Side-chain changes in a nanobody directed at GrdX

The surface of GrdX covered by this nanobody centered on a β-strand whose backbone was available for hydrogen bonding. Isoleucine, asparagine and aspartate side chains lined the strand, and neighboring helices added both nonpolar and charged groups. No experiment stands behind the structures or binding outcomes described here; all are computed predictions.

The target was the GrdX protein from Peptoniphilaceae: MEKDIVIVTNNSYVINEYDNTINIDGEYLDVLYKVRDLTHLGYSLVTHPLAASIRMFYSPVRSVVMRKGFSERSIEIIENSIEKYINTMGVRKPDYRNGEDYCTLDAVLLKEGIEN

The starting nanobody had this sequence: QVQLVESGGGLVQAGGSLRLSCAASGRIELIQSMGWYRQAPGKQRELVAAISDRGSTEYGDFVKGRFTISRGNAKNTVYLQMNSLSVEDTAVYYCAASTFLGGSRGLPRPDKYAYWGQGTQVTVSS

Backbone model:
Amino acid sequence: MEKDIVIVTNNSYVINEYDNTINIDGEYLDVLYKVRDLTHLGYSLVTHPLAASIRMFYSPVRSVVMRKGFSERSIEIIENSIEKYINTMGVRKPDYRNGEDYCTLDAVLLKEGIEN
Amino acid sequence: QVQLVESGGGLVQAGGSLRLSCAASGRIELIQSMGWYRQAPGKQRELVAAISDRGSTEYGDFVKGRFTISRGNAKNTVYLQMNSLSVEDTAVYYCAASTFLGGSRGLPRPDKYAYWGQGTQVTVSS
């Protein structure tokens, strides 16, 4: 679509594959916090901050596509997403044992989201 | 592709002060964290100070309040104000930059700093 997209991610597979990433050395929730910051800095969501599957909440990694353009709806979506993630996970830990599988799946879903 | 240029190093008497500057150029929009590391002869490189895009800071334990990292008005410059210098502070000081932002909007782990300046010598005489 445009050169103005960015990918907010903590997934090393995505970082190594794409040259327009904002990189997070942290957890899934840290990715969501940066997405929120960007919605207040004139970016809007291209892909949803949360994966469609509850199983993917256990992923250690997440990649979210954003583009330039302010959107109040994007702010609402990311705020609700952060709340839902926190409430769903509580004190649970990500599934680090299957980290490579989650990295691969996140990268596949990201590519589909960019291309569609 | 980011380039970093340090300035402000030199010779100073113990107890004195220096201010280091680092300017970034190139794809600076991707930089999320910047900082200063130092390396003395025969020692490993160690964190002096780092600052994130959001202003979070971290200092090496040896700093003990003597040094302050800050950003310039533009996001492409950082400063290190060094006060109360001692002979133990003699080292090459390197500016470093990372495309990573750490967890809780903090600083990334040291291995995430991919861009480095050429270094500037700081020498503290007694």
């Amino acid at each position: 679509m445009e050169k103005d997209i960015v990918i907010v991610t903590n997934n090393s597979y995505v970082i190594n594959e794409y040259d327009n990433t904002i990189n997070i050395d942290g957890e899934y929730l840290d990715v969501l916090y940066k997405v929120r910051d960007l919605t207040h800095l004139g970016y809007s969501l291209v892909t949803h901050p949360l994966a469609a599957s509850i199983r993917m909440f256990y992923s250690p990694v997440r990649s979210v596509v954003m583009r330039k353009g302010f959107s109040e709806r994007s702010i609402e979506i990311i705020e609700n997403s952060i709340e839902k993630y926190i409430n769903t996970m509580g004190v649970r830990k990500p599934d680090y044992r299957n980290g490579e599988d989650y990295c691969t799946l996140d990268a596949v879903l990201l590519k589909e989201g960019i291309e569609n | 592709q980011v380039q970093l240029v340090e300035s402000g190093g030199g010779l100073v008497q113990a107890g004195g002060s220096l201010r280091l500057s680092c300017a970034a150029s190139g794809r600076i929009e991707l930089i999320q964290s910047m900082g200063w590391y130092r390396q003395a002869p025969g020692k490993q490189r160690e964190l002096v100070a780092a600052i994130s895009d959001r202003g979070s800071t971290e200092y090496g334990d040896f700093v003990k309040g003597r040094f302050t990292i800050s950003r310039g008005n533009a996001k492409n410059t950082v400063y290190l104000q060094m006060n109360s210098l001692s002979v133990e502070d003699t080292a090459v000081y390197y500016c470093a930059a990372s495309t990573f932002l750490g967890g809780s909007r903090g600083l990334p782990r040291p291995d995430k700093y991919a861009y480095w300046g050429q270094g500037t010598q700081v020498t503290v005489s007694s």

Residues are numbered sequentially along each chain, without an antibody numbering scheme. In the starting model, Thr99, Leu101 and Gly103 of the binder's CDR3 loop paired their backbone with the target strand at Asn23 and Asp25. Gln32 of CDR1 and Asp53 of CDR2 reached the target's Lys34. Each candidate was compared with the baseline, meaning the best design up to that point.

The first candidate carried R105Y in CDR3. Arg105 had formed a salt bridge with the target's Asp37 while lying close to the like charge of its Arg36. Predicted affinity was essentially unchanged, and the starting design remained the baseline. Tyr105 rested against the target's Tyr33 and Asp37 and hydrogen-bonded to the latter, while the binder's Phe100 lost contact with target Ile24. New packing and relief from repulsion may have roughly offset the losses.

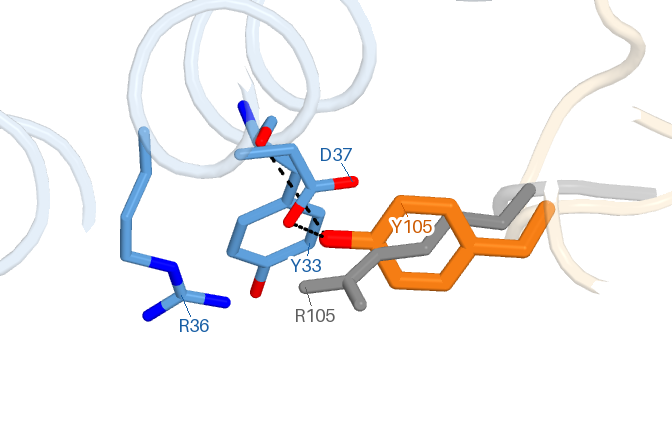
R105Y is shown with the old side chain in gray, the new one in orange, and target residues Tyr33, Arg36 and Asp37 in blue. Dashes in these pictures mark polar contacts in a single prediction; the text goes by what most predictions agree on, which may be fewer bonds.

The mutation F100W enlarged a CDR3 ring that lay against the target's Ile15, Asn23, Ile24 and Asp25. It was computed to be favorable and entered the baseline. Trp100 touched the same residues, and its broader indole probably covered this patch between helix and strand more fully. Elsewhere, the binder's Gln1, Arg27 and Leu30 gained contacts with target Asp19, Ile5 and Val6, respectively, while its Ser104, Arg105 and Pro108 lost contacts with target Asp30, Asp37 and Asp25. Some of the benefit may have come from this redistribution.

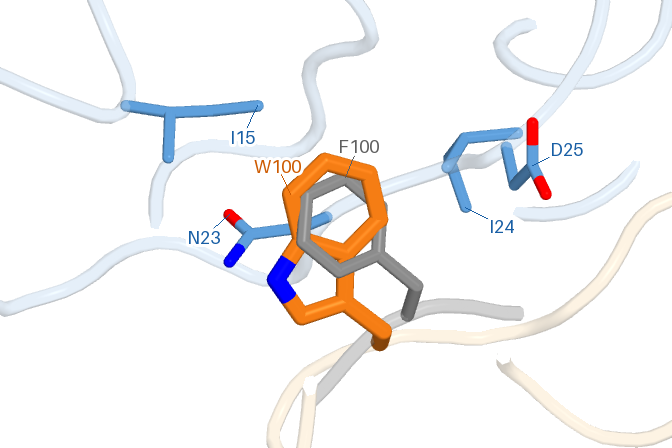
F100W is shown with target residues Ile15, Asn23, Ile24 and Asp25.

In CDR1, R27Y replaced an arginine that hydrogen-bonded to the backbone of the target's Ile5. Predicted affinity fell, so arginine was kept. Tyr27 bonded to the target backbone at Lys3 and Ile5 and leaned on Asn20, and the binder's Leu30 gained contact with target Thr21. These added contacts did not explain the decline.

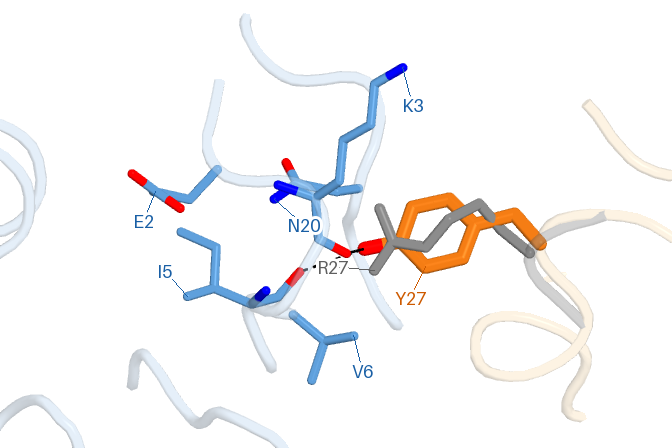
R27Y is shown with target residues Glu2, Lys3, Ile5, Val6 and Asn20.

The candidate T99F altered a CDR3 threonine that held the target's Asn23 through both backbone pairing and a side-chain hydrogen bond. The mutation was predicted to destabilize the complex severely and was dropped. No reliable binding arrangement emerged. Threonine is compact and suits strand geometry, whereas a phenyl ring lacks the hydroxyl and may have crowded the paired backbones.

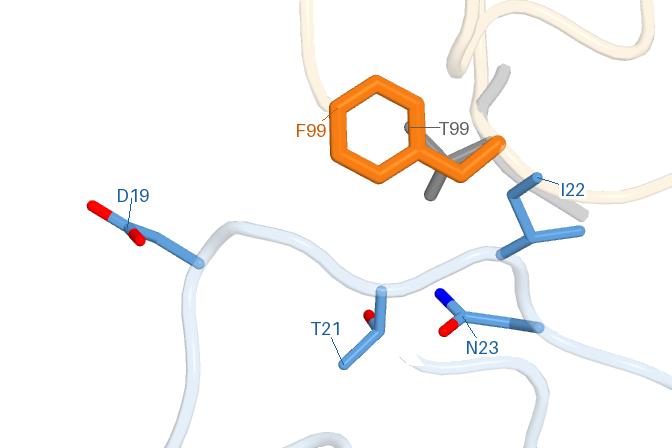
T99F is overlaid on the baseline pose beside target residues Asp19, Thr21, Ile22 and Asn23.

With L30Y, tyrosine replaced a CDR1 leucine that nestled against the target's Val6 and Asn20. The change was computed to be strongly unfavorable, and leucine stayed. The candidate could not be placed on the target with confidence. A plausible inference was that the site accommodated a flexible aliphatic group more readily than a longer, rigid ring with a polar tip.

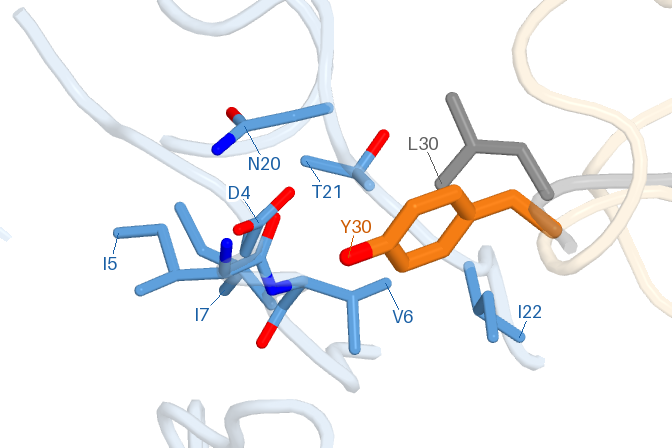
L30Y is overlaid on the baseline pose among target residues including Ile5, Val6, Asn20 and Thr21.

The mutation R27F again removed the CDR1 arginine that bonded to the backbone of target Ile5. It was expected neither to help nor to hurt, and the baseline stood. Phe27 lay against the target's Lys3, Val6 and Asn20, and the binder's Glu29 gained a salt bridge with target Lys68. These contacts may have compensated for the missing hydrogen bond. Since tyrosine had fared worse here, its hydroxyl perhaps cost more to remove from water than its bonds repaid.

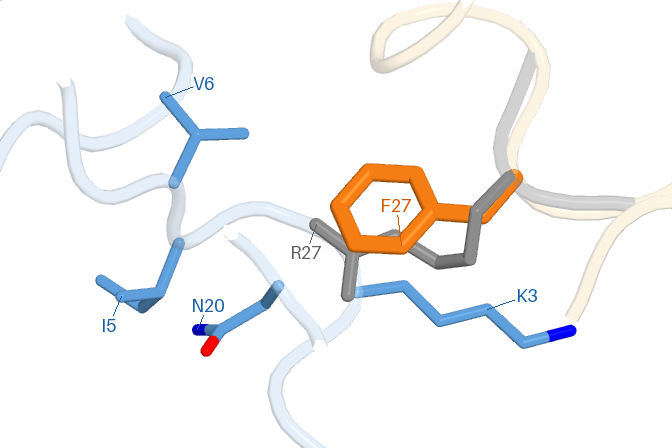
R27F is shown with target residues Lys3, Ile5, Val6 and Asn20.

In CDR3, G102N added a side chain where glycine had only grazed the target's Asp25. Predicted affinity fell sharply, and glycine was retained. The modelling gave no dependable pose. Glycine fits tight spaces and adopts backbone angles that are costly for most residues, so it may have mattered for the shape of the loop despite making so little contact.

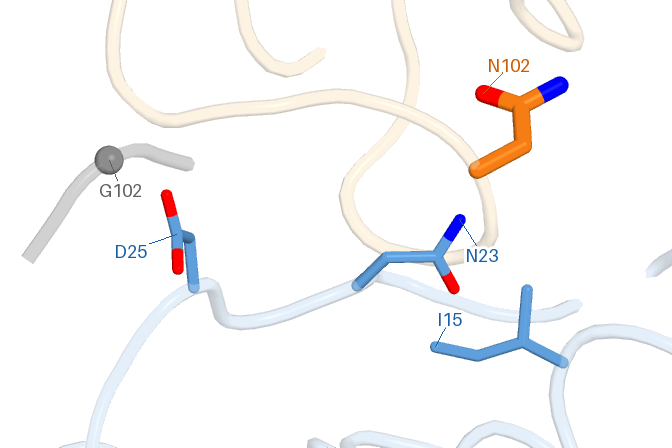
G102N is overlaid on the baseline pose beside target residues Ile15, Asn23 and Asp25.

The candidate W100N put a small amide in place of the indole covering the target's Ile15, Asn23, Ile24 and Asp25. This was expected to hurt greatly and was not carried forward. The binder's position on the target became uncertain. Asparagine offers little nonpolar surface and is well solvated in water, which probably made it a poor partner for the isoleucines.

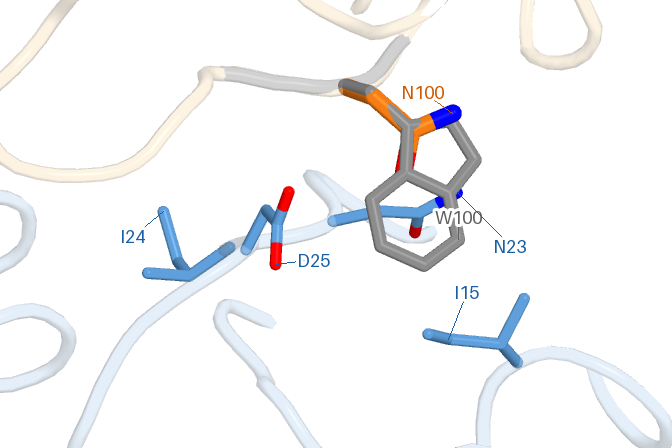
W100N is shown with target residues Ile15, Asn23, Ile24 and Asp25.

At the adjacent CDR3 position, L101F replaced a leucine whose backbone paired with the target's Asn23 and Asp25 and which also touched Ile24. The mutation was predicted to stabilize the complex and joined Trp100 in the baseline. Phe101 kept the same backbone bonds and the same packing partner. The ring may have fitted target Ile24 more closely, but the contacts alone did not account for the gain.

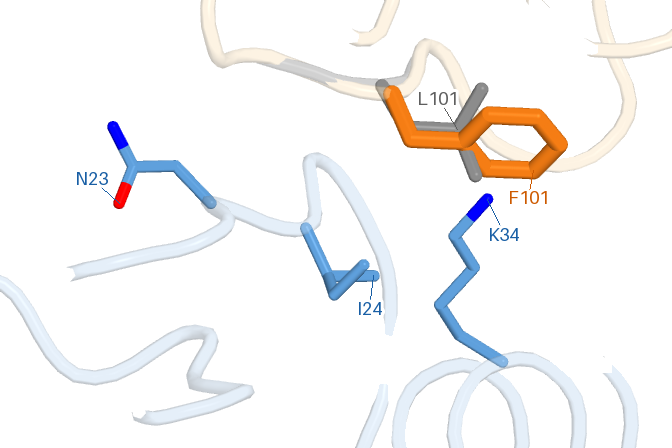
L101F is shown with target residues Asn23, Ile24 and Lys34.

On this background, W100F restored the original ring where tryptophan lay across the target's Ile15, Asn23, Ile24 and Asp25. Predicted affinity fell, and Trp100 remained. Phenylalanine reached the same residues, but the nanobody shifted. Its Ser104 and Arg105 gained hydrogen bonds to target Asp30 and Asp25, while its Leu30 left target Val6 and Asn20 and its Gln32 left target Ile22. The larger indole thus seemed to support an orientation that also engaged CDR1.

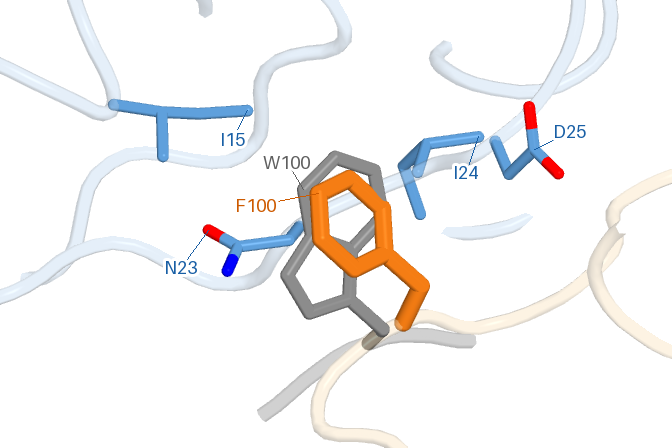
W100F is shown with target residues Ile15, Asn23, Ile24 and Asp25.

The mutation K112R exchanged one positive CDR3 side chain for another. In the baseline, Lys112 had no persistent contact with the target. Predicted affinity rose, and Arg112 was carried forward with Trp100 and Phe101. The arginine lay against the target's Asp25 and formed a salt bridge with it. Because the charge was unchanged, the likely advantage was the longer reach and flat guanidinium group, which pairs well with a carboxylate.

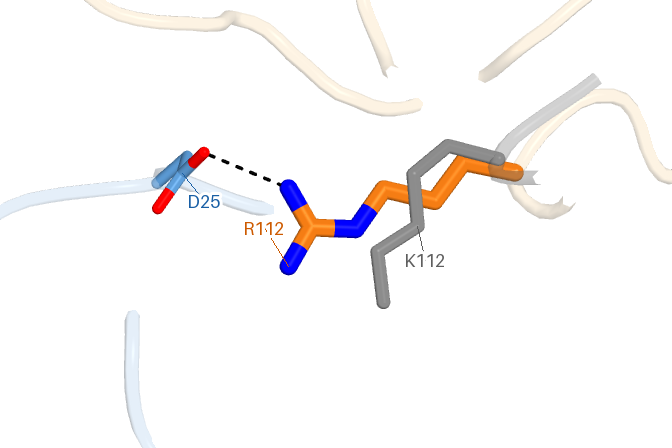
K112R is shown with target residue Asp25.

With T99R, a long, charged side chain replaced the threonine that hydrogen-bonded to the target's Asn23. The result was computed to be highly unfavorable, leaving the baseline as it was. Arg99 preserved the backbone pairing and reached the target's Thr21 and the backbone of Asp19, but the side-chain bond to Asn23 was gone. Together with T99F, this suggested a need for a small residue able to bond at short range.

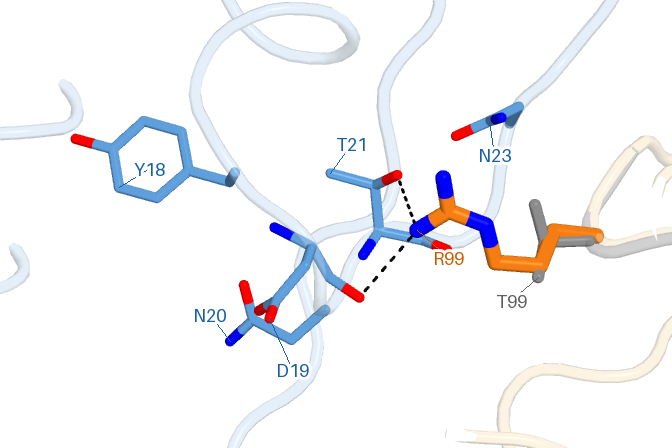
T99R is shown with target residues Tyr18, Asp19, Asn20, Thr21 and Asn23.

The candidate W100Y substituted a phenol for the indole that contacted target Ile15, Asn23, Ile24 and Asp25. It was predicted to destabilize the complex and was set aside. Tyr100 no longer reached Ile24, and the binder's Gln1 and Arg27 lost their hydrogen bonds to target Asp19 and Ile5. As with phenylalanine, a smaller ring apparently disturbed contacts well beyond its own site.

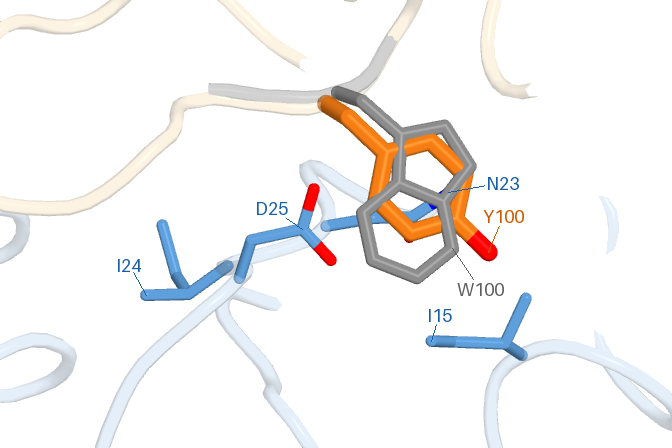
W100Y is shown with target residues Ile15, Asn23, Ile24 and Asp25.

In W100H, an imidazole took the place of the tryptophan spanning the target's strand and Ile15. Predicted affinity fell steeply, so tryptophan was kept. His100 touched the target's Asn23 and Asp25 and hydrogen-bonded to Asp25, but it reached neither Ile15 nor Ile24. The new polar bond seemed a poor exchange for the lost nonpolar packing.

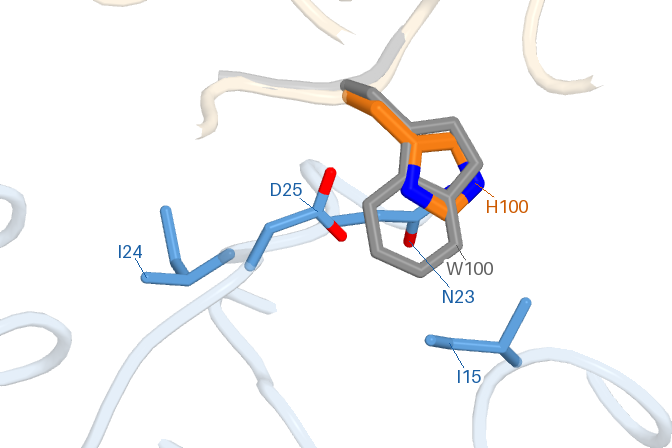
W100H is shown with target residues Ile15, Asn23, Ile24 and Asp25.

The mutation Q32G removed a CDR1 side chain that rested on the target's Ile22 and hydrogen-bonded to its Lys34. It was expected to hurt severely and was not adopted. Gly32 made no lasting contact, and the nanobody moved. The binder's Glu29 met target Tyr43 and its Phe101 met target Ile22, but its Gln1 lost the bond to target Asp19 and its Leu30 left target Val6 and Asn20. Glutamine had probably helped to fix the binder's orientation.

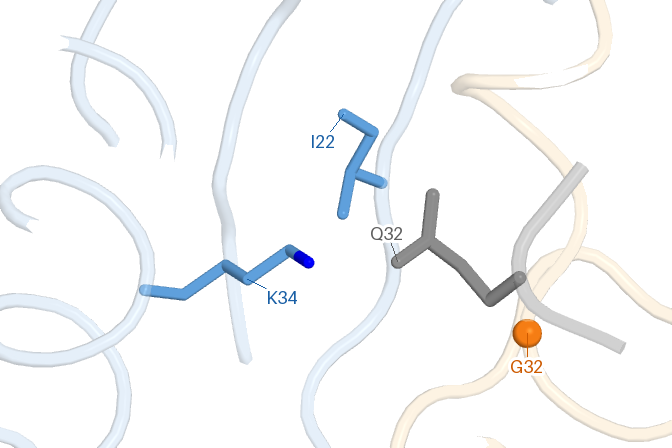
Q32G is shown with target residues Ile22 and Lys34.

With W100T, a short, branched residue replaced the indole over target Ile15, Asn23, Ile24 and Asp25. The change was computed to be unfavorable, and the baseline held. Thr100 touched only Asn23, the binder's Gln1 lost its bond to target Asp19, and its Arg112 lost the salt bridge to target Asp25. Reduced coverage was again the likely cause. Size could not be the whole explanation, however, because threonine cost less than histidine or asparagine. Its preference for strand conformations may have softened the loss.

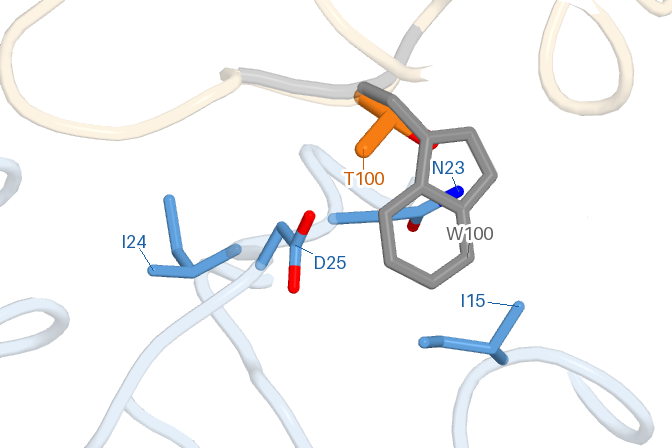
W100T is shown with target residues Ile15, Asn23, Ile24 and Asp25.

The candidate Q32W placed an indole where glutamine had bridged the target's Ile22 and Lys34. It was predicted to destabilize the complex greatly, and Gln32 stayed. No trustworthy pose was obtained. Tryptophan may have been too bulky, and, like glycine, it had no side-chain oxygen to accept a hydrogen bond from the lysine.

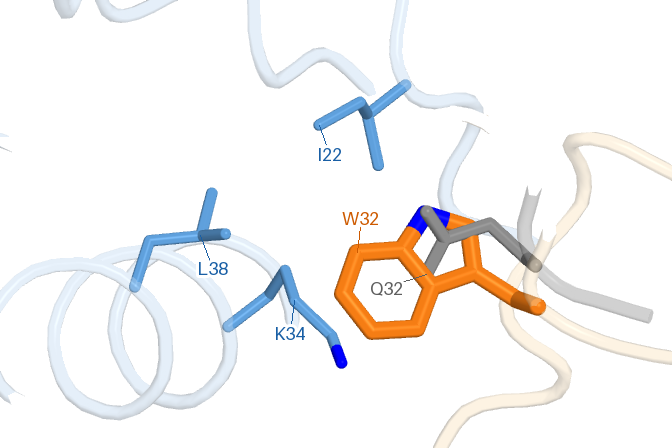
Q32W is shown with target residues Ile22, Lys34 and Leu38.

The mutation F101A trimmed a CDR3 ring to a methyl group. In the current baseline, Phe101 touched the target's Ile24 and Lys34 and paired its backbone with Asn23 and Asp25. Predicted affinity stayed about level, and phenylalanine was retained. Ala101 kept only the backbone pairing with Asn23, while the binder's Arg105 gained a salt bridge to target Asp25. That bridge may have compensated, so the ring appeared dispensable even though it had outperformed leucine.

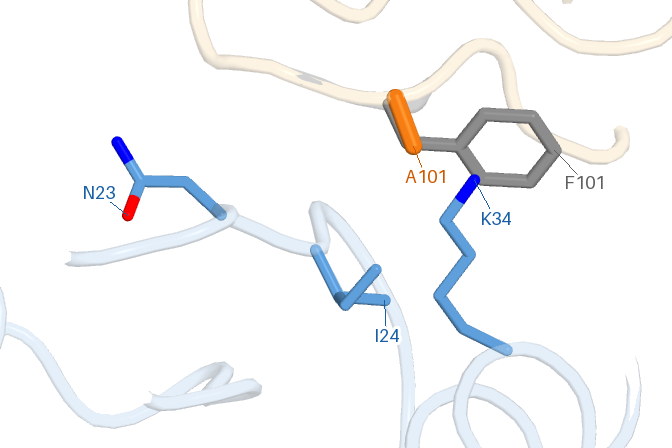
F101A is shown with target residues Asn23, Ile24 and Lys34.

The best design overall combined F100W, L101F and K112R. Its interface was modelled with confidence, and it was computed to be far more favorable than the starting nanobody.

Its sequence was: QVQLVESGGGLVQAGGSLRLSCAASGRIELIQSMGWYRQAPGKQRELVAAISDRGSTEYGDFVKGRFTISRGNAKNTVYLQMNSLSVEDTAVYYCAASTWFGGSRGLPRPDRYAYWGQGTQVTVSS

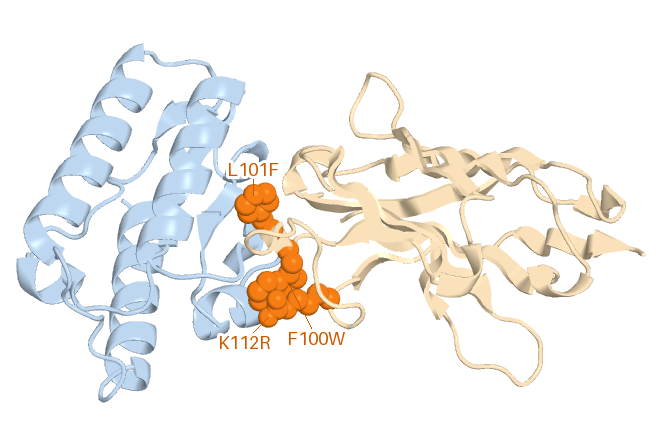
The whole final complex is shown with the target in pale blue, the binder in pale orange, and the side chains introduced by F100W, L101F and K112R as orange spheres.

Taken together, the predictions favored a binder that paired its CDR3 backbone with the target's Asn23 and Asp25 and supported that pairing with closely fitting side chains. They preferred a small, hydrogen-bonding threonine at binder position 99, a broad tryptophan at 100 to reach target Ile15 and Ile24, glycine at 102, and arginine at 112 to meet target Asp25. Position 101 was less demanding, with phenylalanine preferred to leucine but about matched by alanine. In CDR1, they favored leucine at 30 against target Val6 and Asn20, and glutamine at 32 between target Ile22 and Lys34. Position 27 accepted arginine or phenylalanine, and CDR3 position 105 accepted tyrosine in the starting design. The predictions argued against bulky replacements at 30, 32 and 99, removal of the side chain at 32, tyrosine at 27, asparagine at 102, and smaller residues at 100, especially histidine and asparagine.